# Mutating a minibinder against a Rhodobacter DUF6974 protein

The target is a DUF6974 domain-containing protein from an unclassified Rhodobacter.

Target sequence: MAATLINITTQRFASEADMQLRDLRFAKHSDTYLPRLKKAGLIKWTVVRVWNTETKTTYKHIFEYENAESFHNCAPIWKEMSEIVFAGIDVKISADRGIVAEEYIL

Starting binder: MTKKERQERMAEIRARLAELIAMMHAVMDENPDDSANADPEKTARAGVSLYRIDREYMALIRELARLEDME

Predicted structure:
């Protein structure tokens, strides 16, 4: 299945402790949410630890969705998960959204 | 595993996580270049180092999460 919609979300944590807490909570809850996200049309989720930024506590998440409907259907799942995982965590989150304009499979 | 053994292992994991974080920070401090023209060999070495450190970090995070759930 090829993705047609990409979301790139940047998480800038205020501290290593905030980032580590996110990591622990996600590890605890991932088995609950990953199957639901897959069924709703999330194709791939890549978590990137960024090393060449001003802070040492930045993740970039690459979410690949089947289409806009899949993105929409995942939204309530993300909301539910985020309320658990990010409760009390000091993080600034932003997102870029786009469509797959070109793809080269090598 | 007893409650005491679990708490001792969790403390051990937390100590190791602090060491791994310090190691990641050292690699990052040596690799601040955010330009498109960063030295490719230096970039590749940073990637190898960070990947190795991060694999251990994430494995320990998963173990710690499991141990916390055993209350």
């Amino acid at each position: 299945m090829a993705a047609t919609l990409i979301n790139i979300t940047t998480q800038r944590f205020a501290s290593e402790a905030d980032m580590q807490l996110r990591d622990l909570r996600f590890a605890k809850h991932s088995d609950t949410y990953l199957p639901r996200l897959k069924k709703a049309g999330l194709i791939k989720w890549t978590v990137v630890r960024v090393w060449n930024t001003e802070t040492k506590t930045t993740y970039k998440h690459i979410f690949e969705y089947e289409n806009a409907e899949s993105f929409h259907n995942c939204a309530p799942i993300w909301k539910e998960m985020s309320e658990i995982v990010f409760a009390g965590i000091d993080v600034k989150i932003s997102a870029d959204r786009g469509i797959v304009a070109e793809e080269y499979i090598l | 595993m007893t409650k005491k053994e679990r708490q001792e292992r969790m403390a051990e994991i937390r100590a190791r996580l602090a060491e791994l974080i310090a190691m990641m920070h050292a690699v990052m401090d040596e690799n601040p270049d955010d330009s498109a023209n960063a030295d490719p060999e230096k970039t590749a070495r940073a990637g190898v180092s960070l990947y190795r450190i991060d694999r251990e970090y994430m494995a320990l995070i998963r173990e710690l999460a499991r141990l916390e759930d055993m209350e």

All structures and binding effects described here were predicted by computation, not measured.

## 1. D33S + D34K

The predicted effect of D33S + D34K was positive. In the binder's loop, serine kept the backbone hydrogen bond that D33 had made to target N52. Where D34 had only grazed N52, the longer lysine lay against it and hydrogen-bonded to its backbone, which may explain the gain. This mutant became the parent sequence.

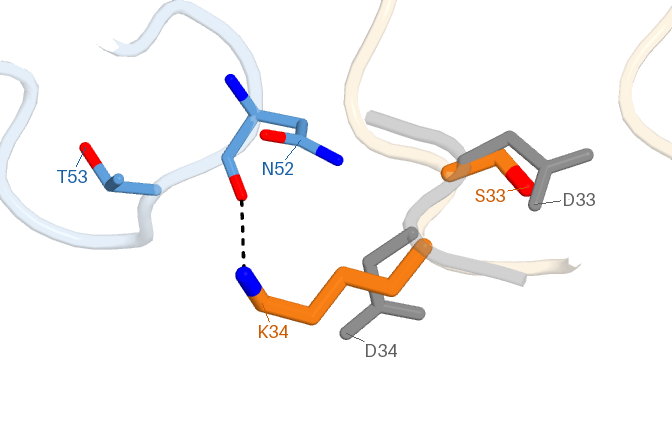
D33S and D34K near target N52 and T53, with old side chains gray, new ones orange and target residues blue. Here and below, any dashes link polar atoms that lie close in one sampled model; the text goes by what most predictions agree on, which may be fewer bonds.

## 2. I21R + A65K

I21R + A65K was far inferior by the score, and no reliable complex emerged. Binder I21 had rested on target E16, and A65 on target A27 and K28. A lysine at 65 might crowd that spot and repel K28, although the arginine could also have been responsible.

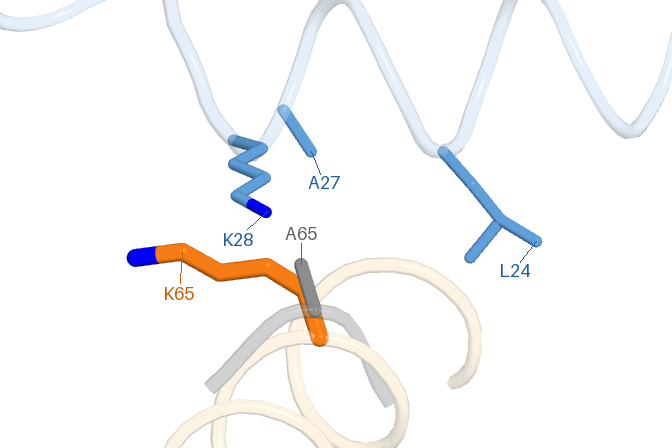
A65K with target L24, A27 and K28.

## 3. S33V + L64Y

S33V + L64Y had a negative predicted effect. Valine lost the backbone hydrogen bond to target N52, while tyrosine covered target L24 as leucine had. The missing bond offered the most visible explanation, but the extra bulk may also have mattered.

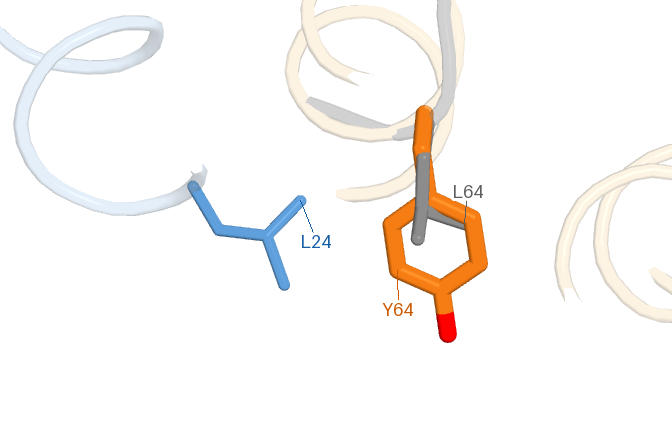
L64Y beside target L24.

## 4. Y57F + A65E

For Y57F + A65E, the predicted effect was strongly negative, and the binder could not be placed with confidence. Phenylalanine lacks the hydroxyl through which binder Y57 could hydrogen-bond to target D23. Glutamate might have complemented target K28, yet both charges had now fared poorly at binder position 65, possibly because space there was limited.

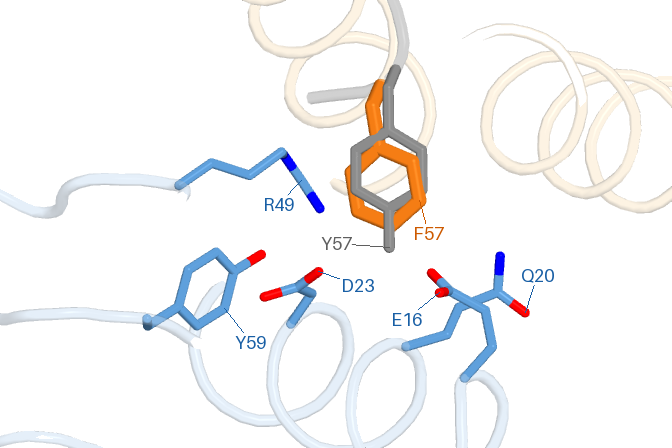
Y57F, laid onto the parent's pose, with target E16, Q20, D23, R49 and Y59.

## 5. M24L + G47A + M58Y + D69L

M24L + G47A + M58Y + D69L was superior by the score. Leucine at binder position 24, in the first helix, preserved the contact with target R49. In the second helix, marginal contacts became firmer: A47 set its methyl against target W51, Y58 hydrogen-bonded to target Y59, and L69 leaned on target K28, whose long stem is nonpolar.

Together these apparently outweighed the loss of the loop's hydrogen bonds to target N52. All four mutations passed into the parent sequence.

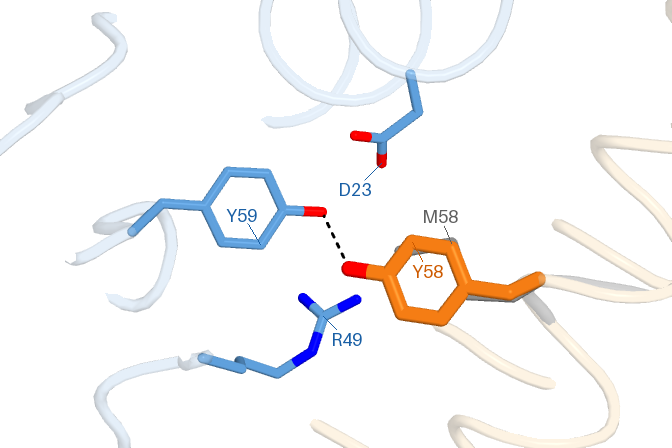
M58Y among target D23, R49 and Y59.

## 6. L50F + R62K + E68Y + L69I

L50F + R62K + E68Y + L69I scored far below the parent sequence. Tyrosine lay against target L24 and K28 but gave up binder E68's salt bridge to K28, and isoleucine scarcely reached that lysine. Phenylalanine added contact with target R49, while position 62 stayed peripheral. The weaker hold on K28 was a plausible cost.

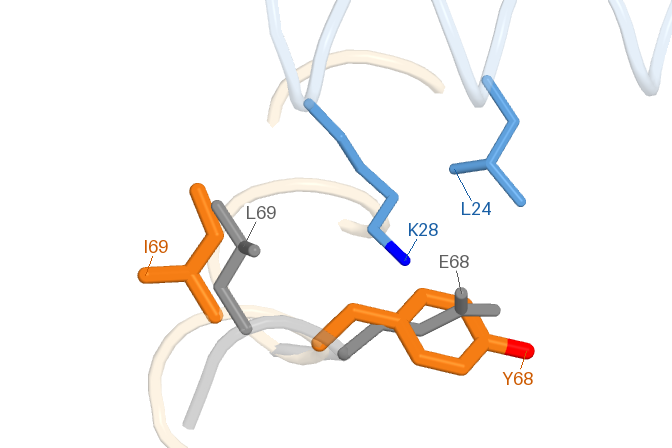
E68Y and L69I near target L24 and K28.

## 7. H25R + D54W + I61T + L69E

With H25R + D54W + I61T + L69E, the predicted effect was sharply negative, and no dependable pose was found. In the parent sequence, H25 had hydrogen-bonded to target E16, D54 had paired with target R49, and I61 and L69 had rested on target D23 and K28. Tryptophan cannot form aspartate's salt bridge, but no single cause could be isolated.

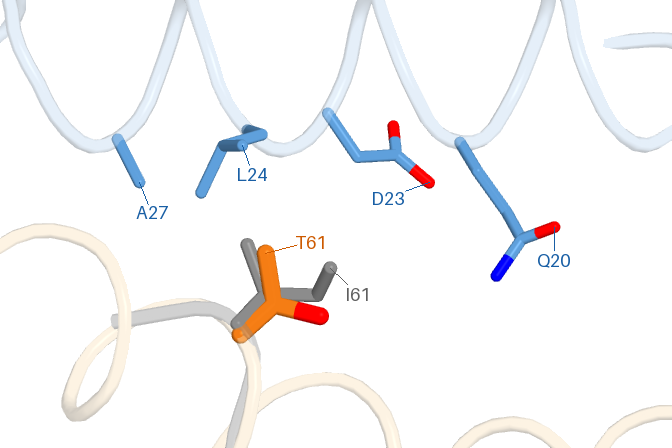
I61T with target Q20, D23, L24 and A27.

## 8. N31H + L50M + I61T + L64Y

N31H + L50M + I61T + L64Y proved greatly inferior by the score. Histidine gained packing and a backbone hydrogen bond with target W51, and methionine stayed on that ring. Threonine traded contact with target D23 for target L24, where the tyrosine also sat. Positions 61 and 64 may have fitted the target's helix less well, though the contacts did not explain so large a drop.

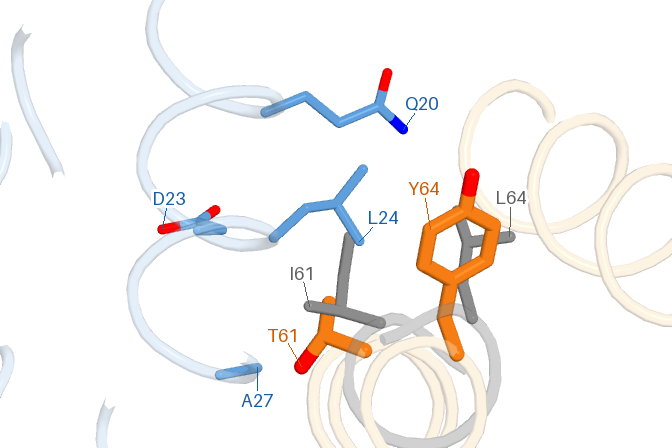
I61T and L64Y facing target Q20, D23, L24 and A27.

## 9. M28L + K34L + Y58V + R62K

The predicted effect of M28L + K34L + Y58V + R62K was strongly negative. Valine was too short to replace Y58's hydrogen bond to target Y59. Binder L28 no longer reached target R49, L34 moved from target N52 and T53 to W51, and K62 made no lasting contact. Binder T43 and A47 also left W51, and H25 lost its bond to target E16, suggesting a wider shift in fit.

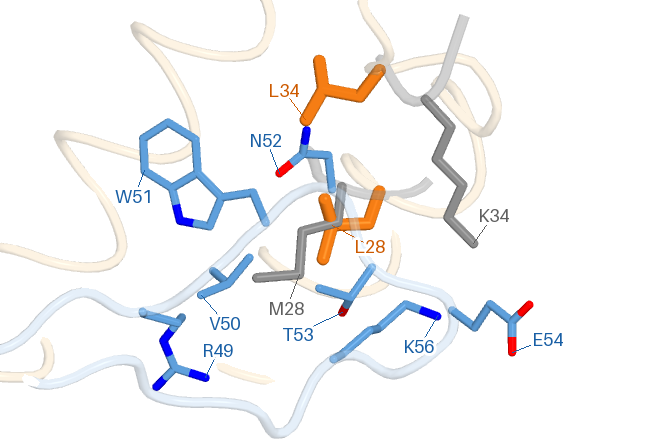
M28L and K34L beside target R49, V50, W51, N52, T53, E54 and K56.

## 10. L17I + A36P + V48R

L17I + A36P + V48R came out superior by the score. Direct contacts did not explain this: position 17 still only brushed target Q20, and neither 36 nor 48 engaged the target. Elsewhere, binder N31 and A46 settled onto target W51, and Y57 onto Q20, although some other packing was lost. Proline restricts backbone motion and may have steadied the loop. The parent sequence took on all three mutations.

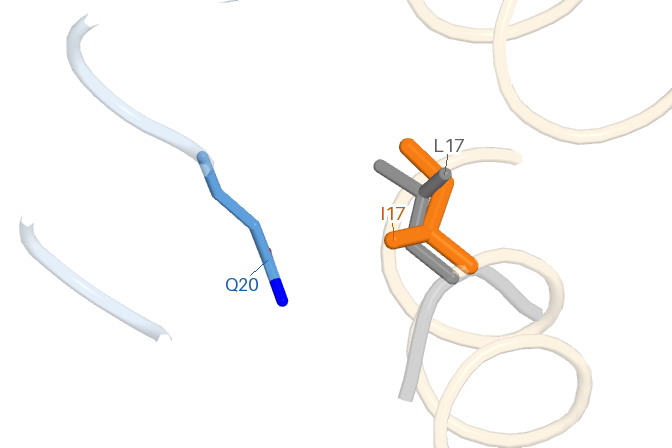
L17I near target Q20.

## 11. Y57Q + Y58V + L69W

Y57Q + Y58V + L69W had a large negative predicted effect and left the binding mode uncertain. It removed the neighboring tyrosines that had hydrogen-bonded to target D23 and Y59, and put a bulky ring where leucine had met target K28. Glutamine can donate a hydrogen bond, but perhaps lacked tyrosine's reach and shape.

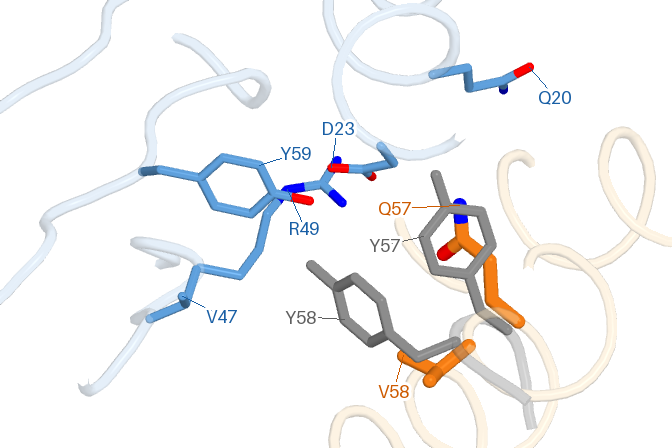
Y57Q and Y58V with target Q20, D23, V47, R49 and Y59.

## 12. L24F + Y57E + L64F + E68T

By the score, L24F + Y57E + L64F + E68T was far inferior, with no trustworthy complex. Glutamate would probably repel target D23, and threonine could not maintain the salt bridge to target K28. The phenylalanines also enlarged the side chains that had faced target R49 and L24.

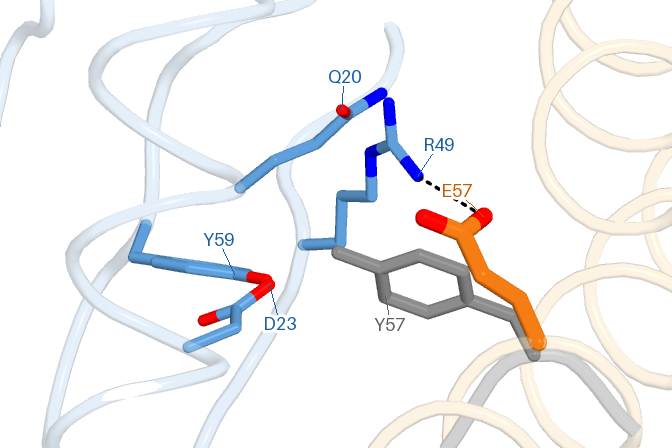
Y57E with target Q20, D23, R49 and Y59.

## 13. L24V + L50R + E68L

L24V + L50R + E68L gave a strongly negative predicted effect. Arginine still lay on target W51 but brought positive charge close to target R49, while valine left R49 for target K56. Leucine at 68 kept only packing, on target L24 and K28, and binder D29 lost its salt bridge to K56. Poorer charge matching probably contributed.

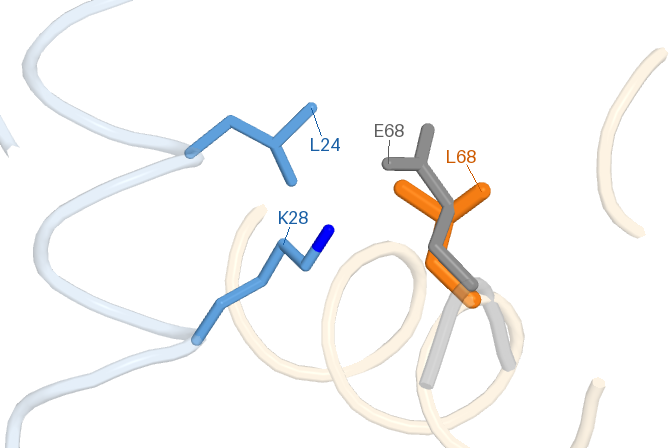
E68L beside target L24 and K28.

## 14. L24K + A47V + Y57W

L24K + A47V + Y57W was also much inferior by the score. Lysine gained a salt bridge to target E16 and a hydrogen bond to target K56's backbone, but sat near the like-charged R49. Valine stayed on target W51, and tryptophan retained the hydrogen bond to target D23. Repulsion, added bulk or the loss of binder K34's salt bridge to target E54 may have outweighed the new bonds.

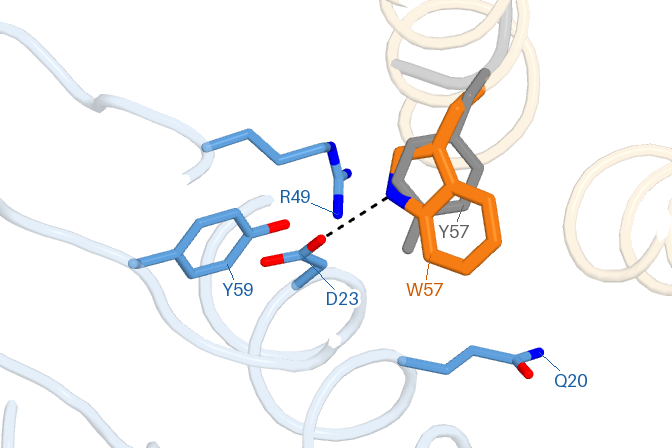
Y57W among target Q20, D23, R49 and Y59.

## 15. M28I + I61V + L64F

Although chemically conservative, M28I + I61V + L64F had a large negative predicted effect. Valine and phenylalanine kept their contacts with target D23 and L24, respectively. Isoleucine held target K56 but lost W51, and binder K34 parted from target E54. Both branched replacements for M28 had now shed a contact, suggesting that methionine's flexible length suited the site.

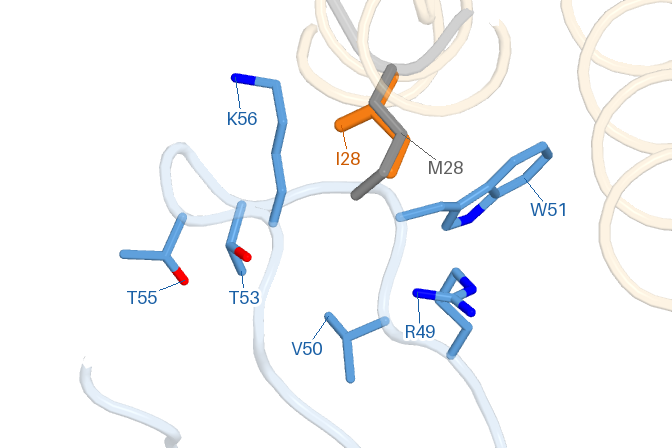
M28I with target R49, V50, W51, T53, T55 and K56.

## 16. S33D + K34R + A47G

The predicted effect of S33D + K34R + A47G was negative. The loop regained hydrogen bonds to target N52, but gave up S33's bond to target W51 and K34's salt bridge to E54. Glycine hardly reached W51, and binder N31 slipped off it too. Enclosing this tryptophan seemed to matter more than bonding to N52.

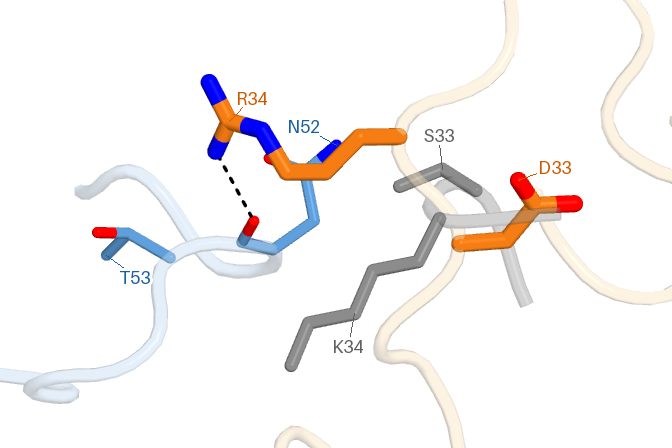
S33D and K34R near target N52 and T53, with the old binder laid onto the new pose.

## 17. A47F + Y58L

A47F + Y58L was inferior by the score. Leucine could not reproduce the hydrogen bond to target Y59. Phenylalanine touched target W51, but binder T43 lost contact with it, perhaps through crowding. The parent sequence was retained.

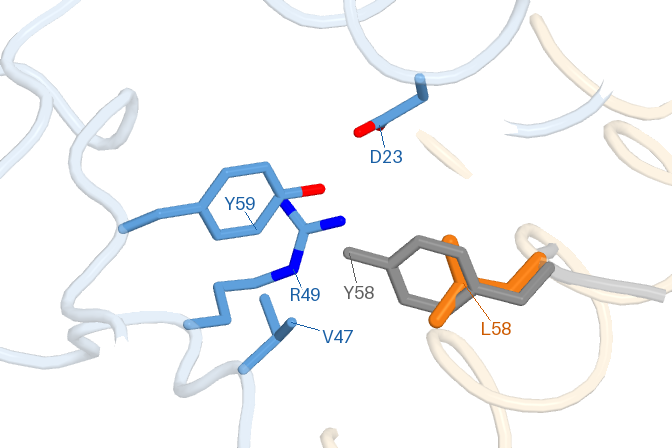
Y58L with target D23, V47, R49 and Y59.

## What the predictions favor

The best design was mutant 10, which carried L17I + M24L + D33S + D34K + A36P + G47A + V48R + M58Y + D69L. It was far superior to the start by the score, and its interface was predicted with confidence.

Final binder: MTKKERQERMAEIRARIAELIAMLHAVMDENPSKSPNADPEKTARAARSLYRIDREYYALIRELARLELME

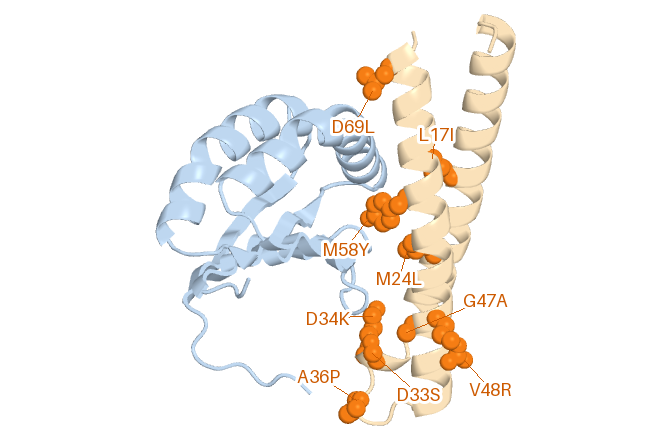
The final complex, with the target pale blue, the binder pale orange and side chains that differ from the start as orange spheres.

Because mutations always came in groups, individual preferences remain inferences. The predictions favored surrounding target W51 with binder M28, N31, S33, T43, A46, A47 and L50, with position 47 small but larger than glycine. They favored tyrosines at binder 57 and 58, bonding to target D23 and Y59, and histidine at 25, bonding to target E16.

Along the target's helix, the preferred binder residues were aliphatic: I21, I61, L64, A65 and L69. Binder L24 supplied a nonpolar partner for target R49. Charges were best matched, with binder D29, D54 and E68 opposite target K56, R49 and K28, and binder K34 opposite target E54.

The changes to avoid, by these predictions, were positive charge near target R49, aromatic rings at binder 64, long charged side chains at 65, smaller ones at 61, and the loss of either tyrosine or of the salt bridge at 68.